The target is Skp, a bacterial chaperone that keeps outer-membrane proteins from aggregating on their way through the periplasm. The binder is a 64-residue minibinder, mutated step by step, with each mutant compared against the best design so far (the baseline). Both the structures and the binding verdicts here come out of structure prediction; nobody has measured them at the bench.

Target sequence (Skp): MKKLSLLLAILTLLIGRQAYAENVKIGSVDILKALNESDAGKKAKTDLESLIKTKQSSLDEKGKMIEKVKNDLDKQSSVLSSDARKSKEEELGKMIRDYQQLVADSQNEVKKKEGDITNDIIKELREIIGKIGSEEEYTIILEGGEGQILYAKKGINLTEFVIKKHNELKAKPKK

Starting binder sequence: DDDDDDDDDDARFRRRLRRRFLFDKVLDFLIETAIKAFILSGGNGEDDIEEVAEAVAAPYDSAL

Predicted structure:
């Protein structure tokens, strides 16, 4: 009786010790790949291209107007009065300054649009990754592309799963 | 989107690391518009045009 009770106590302690063993679960995500390959990333490229095209059209129109004024001044300079020539030269100077301002403003708008779109998609991807980490009980999920992670077992790389989840969330119908 | 061979991993890594999401579209626009503004303002030297392009591109080059 005492020997059987001692054996049961030892067995219970061994089972309890083994039950406290902790498993480590590690994942990785290539954020740049997720940006480029997600549906939202592809749409962002289309939206940015449309903005650039609009800005290119506006700048081309202004550039053609400047070229016309330059050509007219070159052809008419010998027959214009001194006052008329000076007035046209001042008009051309203003047009060039206004064009330079429009270039700067267009460049800033395109840069800001790219940054805002990219930051928004990254925020959404981080939220999905955080949800996967907590729900699937990951210890850690690392950011890294092929050059940063030199070896990983199959199933460590969550990039395609994150892309799929992001695409599914963006495709949900509105209520 | 690159369709590179697998036998040059280092070159592929450098391209991916230097790639920004949408970077090529923005950079092309910045360079084109800067050069056009330079030309319309009276600039015309081939070396000067190349210098404008390099100055615009420089902030977007990164070292590892």
């Amino acid at each position: 009786m005492k020997k059987l009770s001692l054996l049961l106590a030892i067995l219970t302690l061994l089972i309890g010790r083994q039950a406290y063993a902790e498993n480590v679960k590690i994942g990785s995500v290539d954020i740049l790949k997720a940006l480029n390959e997600s549906d939202a990333g592809k749409k962002a490229k289309t939206d940015l291209e449309s903005l650039i095209k609009t800005k290119q059209s506006s700048l081309d129109e202004k550039g053609k107007m400047i070229e016309k004024v330059k050509n007219d001044l070159d052809k008419q300079s010998s027959v214009l009065s001194s006052d008329a020539r000076k007035s046209k030269e001042e008009e051309l100077g203003k047009m060039i300054r206004d064009y330079q301002q429009l270039v700067a403003d267009s460049q800033n708008e395109v840069k800001k649009k790219e940054g805002d779109i990219t930051n928004d998609i990254i925020k959404e991807l981080r939220e999905i990754i955080g949800k996967i980490g907590s729900e699937e009980e990951y210890t850690i999920i690392l950011e890294g592309g092929e050059g940063q992670i030199l070896y990983a077992k199959k199933g460590i790389n969550l990039t395609e799963f994150v892309i799929k989840k992001h695409n599914e969330l963006k495709a949900k119908p509105k209520k | 989107d690159d369709d590179d061979d697998d036998d040059d991993d280092d070159a592929r890594f450098r391209r991916r690391l230097r790639r920004r999401f949408l970077f090529d579209k923005v950079l092309d626009f910045l360079i084109e518009t800067a050069i056009k503004a330079f030309i319309l303002s009276g600039g015309n030297g081939e070396d000067d045009i190349e210098e404008v392009a390099e100055a615009v591109a420089a902030p977007y080059d990164s070292a590892l």

The site lies mostly on Skp's helices. One stretch runs from I31 to K70, a second from I96 to R126, and E143 and Q148 sit at one edge. It mixes greasy residues (L32, L35, L48, I52, L59, V110) with many charged ones (K45, E49, E67, E114, R126). The starting binder covers it mainly with its long first helix. Binder F21, L22, V26, F29 and L40 supply much of the nonpolar contact, while K25 and K36 pair with target acids E49 and D60.

## Mutant 1: L22K

L22→K, on the binder's first helix, leaves predicted affinity about where it was, so the baseline stays. In the baseline, L22 rests against target A44, K45, L48 and E114. K22 holds no lasting contact with Skp. Elsewhere, binder F23 picks up L48 and Y60 picks up E114, which may offset the loss. Lysine is a doubtful fit beside target K45, since like charges repel.

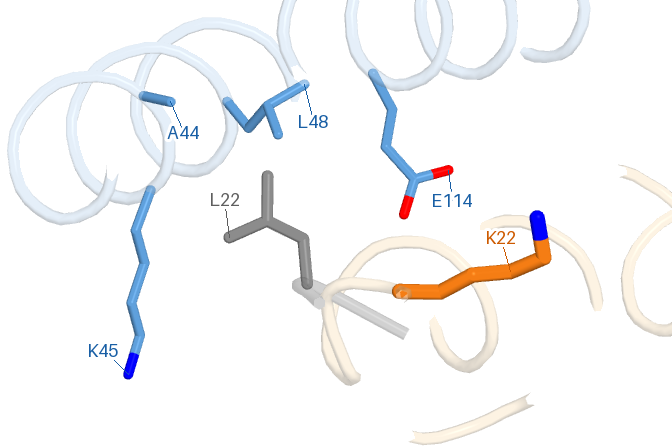
Close-up of L22→K, with the old side chain gray, the new one orange and target residues A44, K45, L48 and E114 blue. Only one of the repeated predictions is pictured each time, with dashes for its possible hydrogen bonds; the text counts only contacts that most of the models share.

## Mutant 2: R19F + F29S + A34Q

R19→F + F29→S + A34→Q is expected to reduce affinity by a wide margin, and the baseline is kept. Before the change, F29 fills a broad patch of the target: I52, K55, Q56, L59, S106, Q107 and V110. R19 has no stable contact and A34 only grazes Q107. The triple mutant no longer gives a trustworthy arrangement on Skp, so its new contacts can't be read. Serine is small and polar, so it probably cannot fill the space F29 leaves, but the three mutations are not separated here.

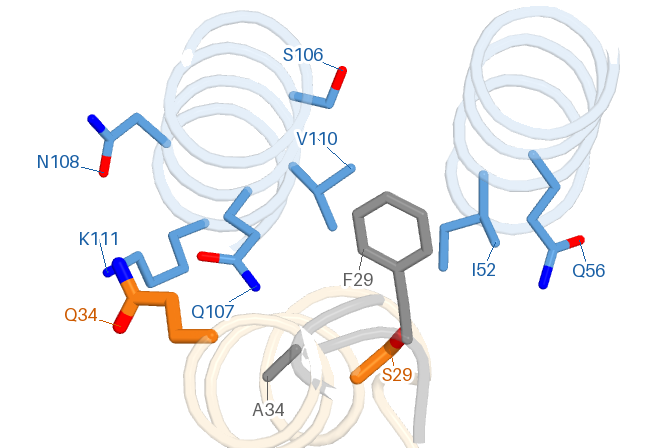
Close-up of F29→S and A34→Q, the mutant laid onto the earlier design's pose, with target residues I52, Q56, S106, Q107, N108, V110 and K111.

## Mutant 3: L40F

L40→F, near the end of the first helix, makes no real difference to predicted binding. The baseline carries on with leucine. L40 touches target I66, E67 and Y99, and its backbone hydrogen-bonds to K70. F40 keeps the three side-chain contacts and adds G63, but the backbone bond to K70 is no longer seen. Both side chains are nonpolar, which likely explains why this part of Skp accepts either.

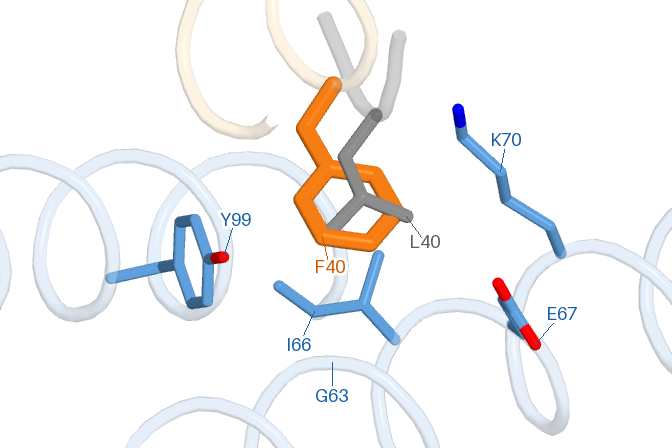
Close-up of L40→F with target residues G63, I66, E67, K70 and Y99.

## Mutant 4: F29I + E32S + A34Y

With F29→I + E32→S + A34→Y, predicted binding is far weaker, and none of the three is carried forward. F29 is again the residue with the widest contact, E32 hydrogen-bonds to target Q56, and A34 sits lightly by Q107. Once more the model finds no reliable placement for the binder. Isoleucine is greasy but lacks the aromatic ring, and tyrosine is far bulkier than alanine. Either could contribute, as could the loss of E32, and this mutant can't say which matters most.

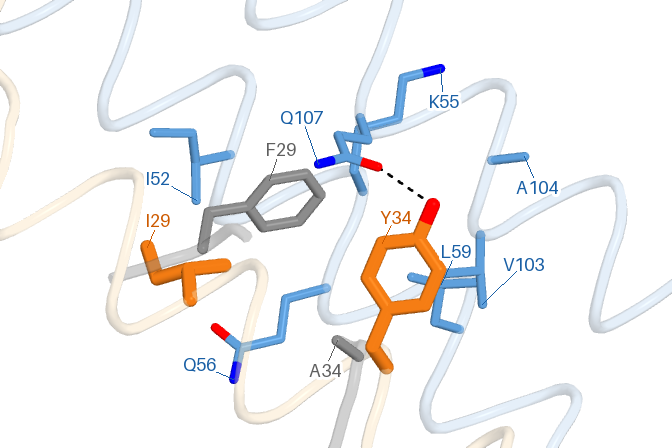
Close-up of F29→I and A34→Y with target residues I52, K55, Q56, L59, V103, A104 and Q107.

## Mutant 5: R19E + K25R + F29L

R19→E + K25→R + F29→L is predicted to bind more weakly, a plain loss though not a collapse. The baseline is unchanged. This time the pose holds and the contacts can be compared. L29 keeps I52, Q56 and V110 but gives up K55, L59, S106 and Q107. R25 still forms the salt bridge to target E49 and now also touches I52, while position 19 has no steady contact before or after. Binder R14 also ends up near target R126, an unfavorable pairing of like charges. The smaller side chain at 29 probably costs contact, though its partners may share the blame.

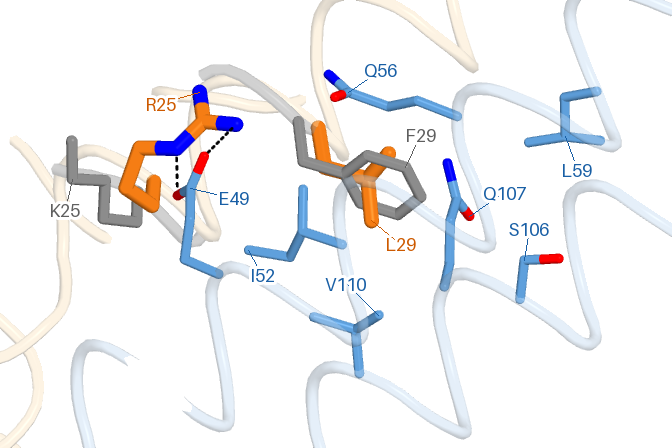
Close-up of F29→L and K25→R with target residues E49, I52, Q56, L59, S106, Q107 and V110.

## Mutant 6: F29W + A34L

F29→W + A34→L is expected to reduce affinity sharply, so the baseline keeps F29 and A34. Here the aromatic character at 29 is retained and the size goes up, yet no dependable pose comes back. The pocket made by I52, K55, Q56, L59, S106, Q107 and V110 may have no room for the larger tryptophan. Leucine at 34, also larger than the alanine it replaces, could equally be the problem.

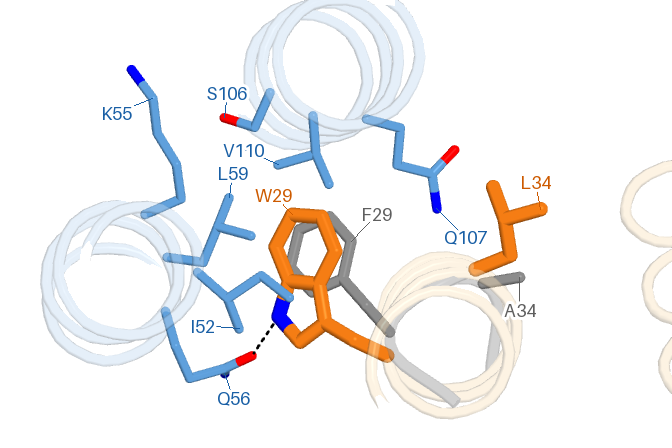
Close-up of F29→W and A34→L with target residues I52, K55, Q56, L59, S106, Q107 and V110.

## Mutant 7: D8S

D8→S, in the run of aspartates that opens the binder, gives stronger predicted binding. It becomes the new baseline. Neither D8 nor S8 has a steady contact with Skp, so the interface does not explain the gain. The mutation does remove one negative charge from a very acidic stretch, and that might help against a target site with several acids of its own, but this is only a guess.

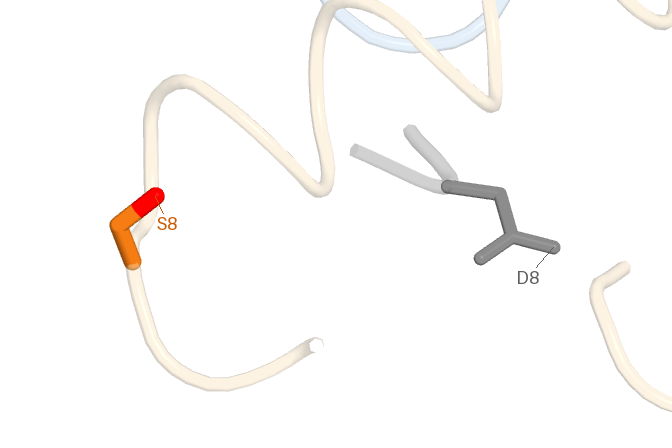
Close-up of D8→S, the old binder laid onto the new pose, with no target residue close enough to be drawn.

## Mutant 8: F13L

F13→L, near the start of the first helix, leaves predicted affinity essentially level, and the baseline retains F13. The phenylalanine touches target I31 and E143; the leucine keeps E143 and drops I31. Leucine is smaller but still nonpolar, which may be why the lost contact costs so little.

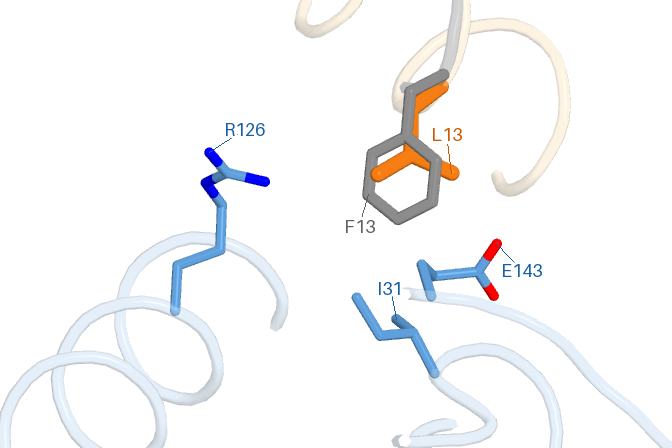
Close-up of F13→L with target residues I31, R126 and E143.

## Mutant 9: K25L + K36R

K25→L + K36→R is expected to enhance affinity, and both mutations go into the baseline. K25 has been paired with target E49 by a salt bridge. L25 gives that up but lies against K45, L48 and E49. At 36, the lysine's salt bridge to target D60 disappears, and R36 just brushes Y99. Binder R14 also gains contact with I122. A leucine beside target L48 is a sensible nonpolar match and may outweigh the lost charge pair, but the two mutations are not tested apart.

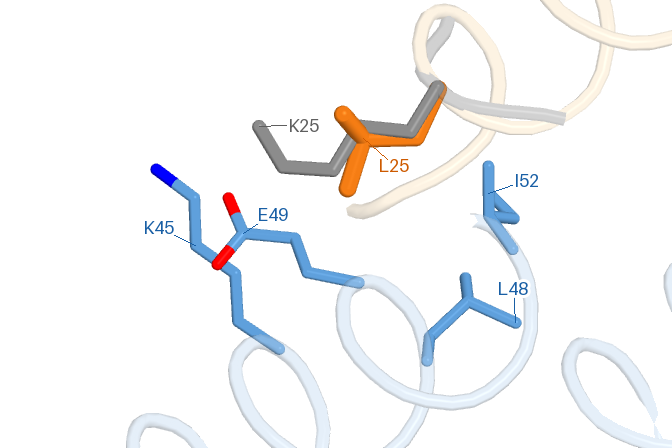
Close-up of K25→L with target residues K45, L48, E49 and I52.

## Mutant 10: T33S

With T33→S, predicted binding holds steady, and the baseline keeps threonine. T33 contacts target L59 and hydrogen-bonds to Q107. S33 keeps the hydrogen bond and loses L59, which binder F29 now touches instead. Both residues carry a hydroxyl, so the preserved polar contact is what one would expect.

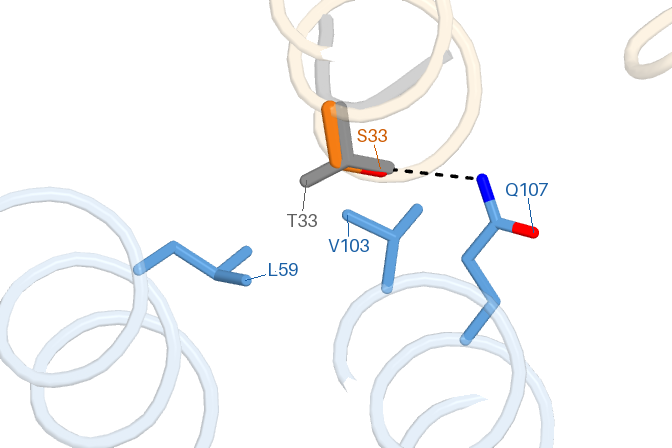
Close-up of T33→S with target residues L59, V103 and Q107.

## Mutant 11: F13L + F23Y + E32K

F13→L + F23→Y + E32→K gives stronger predicted binding, and all three mutations join the baseline. L13 again keeps E143, giving up I31 and R126. Position 23 has no steady contact either way. K32 loses the hydrogen bond to Q56 and only skims that residue. Meanwhile binder D10 gains R126, an opposite charge, and F29 gains L59. F13→L made no difference alone in an earlier baseline, so the gain may lie with the other two or with the combination. The contacts do not settle it.

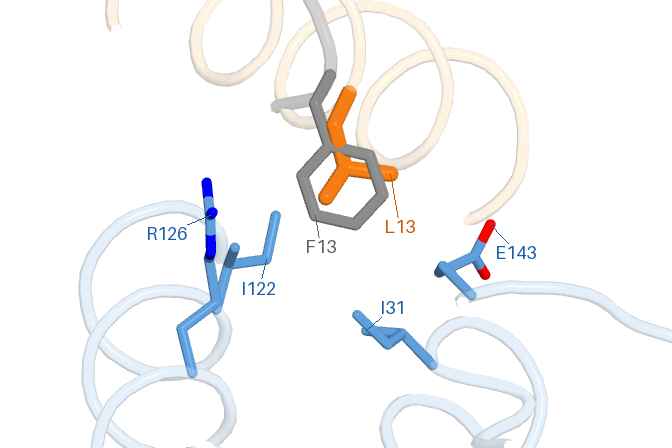
Close-up of F13→L with target residues I31, I122, R126 and E143.

## Mutant 12: R36W + Y60K

R36→W + Y60→K makes predicted binding much weaker, and the baseline stands. In that baseline, R36 forms a salt bridge with target E67, while Y60, on the second helix, touches K111 and hydrogen-bonds to E114. W36 only skims E67 and Y99, and K60 has no steady contact. Tryptophan has no charge to offer E67, and a lysine facing K111 is likely unwelcome. Which mutation does more harm is unresolved.

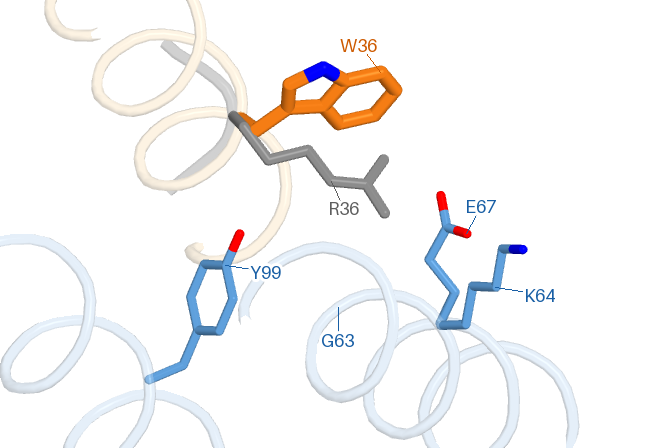
Close-up of R36→W with target residues G63, K64, E67 and Y99.

## Mutant 13: R16Q + L25Q + R36V

R16→Q + L25→Q + R36→V comes out about even in predicted affinity, so the baseline is not replaced. On paper it loses a lot: the R16 salt bridge to target E143, the R36 salt bridge to E67, and the firm L25 contacts with K45, L48 and E49, which Q25 only grazes. Binder F21 gains A44 and K45, which may compensate in part. It seems none of these three side chains is indispensable in this setting.

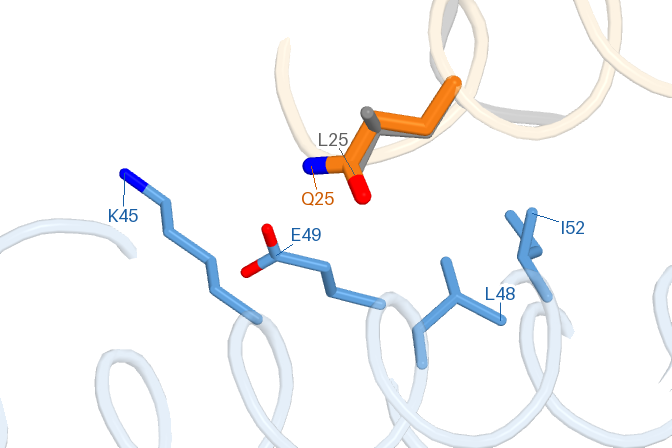
Close-up of L25→Q with target residues K45, L48, E49 and I52.

## Mutant 14: R20K + S41A

R20→K + S41→A shows no meaningful shift in predicted binding, and neither mutation is adopted. K20 keeps the contact with target L32 and the same positive charge. A41 loses the hydrogen bond to Q100 and lies loosely near I96 and Q100. That bond appears to add little here.

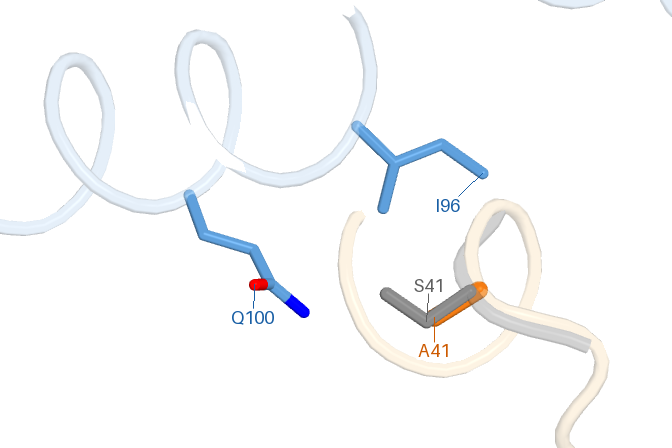
Close-up of S41→A with target residues I96 and Q100.

## Mutant 15: E50A

E50→A, on the second helix, has a neutral predicted effect, and the baseline keeps E50. Neither side chain has a steady contact with Skp, which fits the flat result.

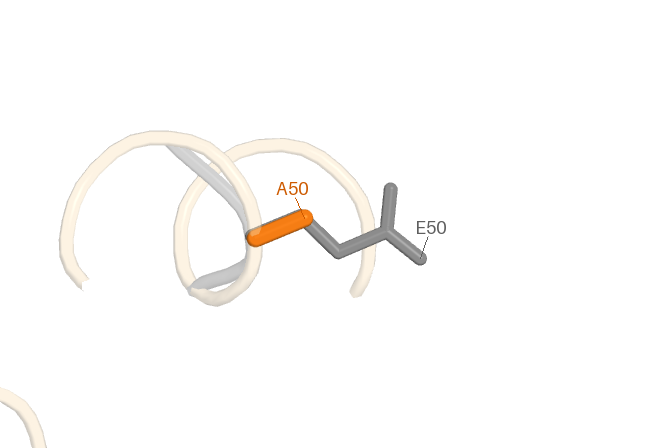
Close-up of E50→A, with no target residue close enough to be drawn.

## Mutant 16: G45D

G45→D, in the loop between the helices, also leaves predicted affinity unchanged, and glycine stays in the baseline. The position is away from the target before and after, so an added negative charge has nothing nearby on Skp to act on.

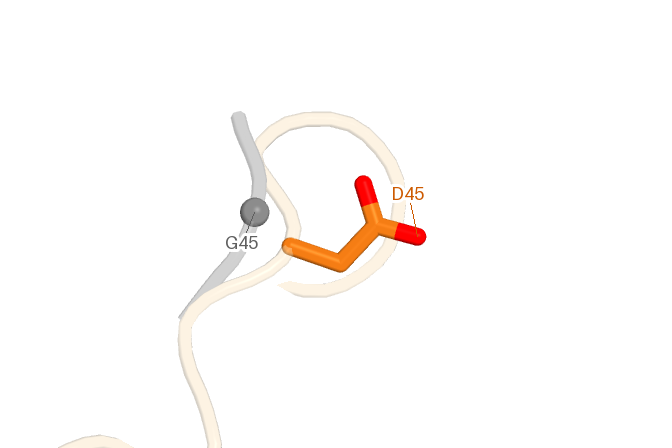
Close-up of G45→D, with no target residue close enough to be drawn.

## Mutant 17: D10N + L30S

D10→N + L30→S is expected to reduce affinity severely, and the baseline is left alone. D10 has a salt bridge with target R126; N10, with no charge, manages a hydrogen bond. L30 touches Q107 and K111, and S30 keeps only Q107, though the backbone hydrogen bond to Q107 survives. The smaller, polar serine probably weakens the nonpolar contact, but the drop can't be assigned to one mutation.

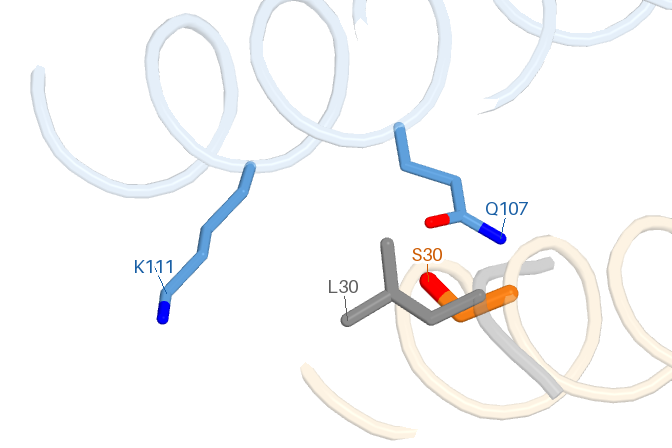
Close-up of L30→S with target residues Q107 and K111.

## The final design, and what Skp wants

The best design is the baseline set by mutant 11. It carries D8→S, F13→L, F23→Y, K25→L, E32→K and K36→R, and its predicted binding is far stronger than the starting design's.

Final binder sequence: DDDDDDDSDDARLRRRLRRRFLYDLVLDFLIKTAIRAFILSGGNGEDDIEEVAEAVAAPYDSAL

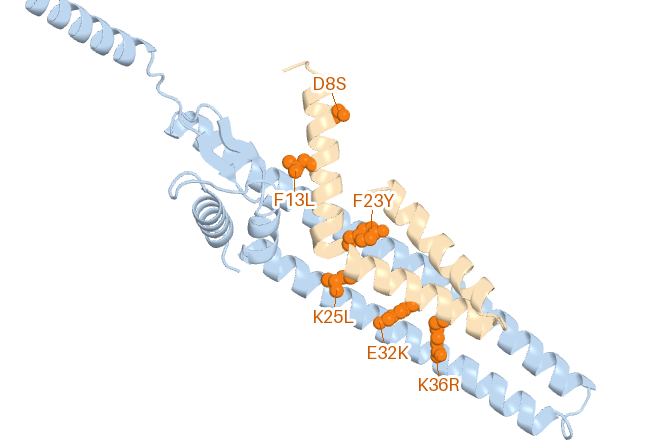
The whole final complex, with the target pale blue, the binder pale orange and the side chains that differ from the start shown as orange spheres.

The predictions favor a long helix with a nonpolar stripe and charged residues around it. F29 is the clearest anchor: serine, isoleucine, leucine and tryptophan all come with weaker predicted binding, though always alongside other mutations. Keep phenylalanine there, and keep A34 small, with the caution that its larger replacements were only tried together with changes at 29. L30 is best left nonpolar, since serine appears only in a much weaker double mutant.

Other nonpolar positions are more forgiving. Position 40 takes leucine or phenylalanine, 13 takes either as well, and 22 even tolerates lysine. Leucine at 25 arrives with a gain, yet glutamine there, in a triple mutant, costs nothing visible.

For charge, an acid at 10 suits target R126, and Y60 suits K111 and E114, though each was tested only in a pair. Arginine at 36 can reach E67; valine is tolerated in combination, while tryptophan appears in a failing pair. At 33, a small hydroxyl side chain preserves the link to Q107.

What to avoid is shrinking, enlarging or making polar the side chain at 29, and swapping several contact residues at once. Finally, D8→S shows that a position without contacts can still shift the prediction, for reasons the interface doesn't reveal.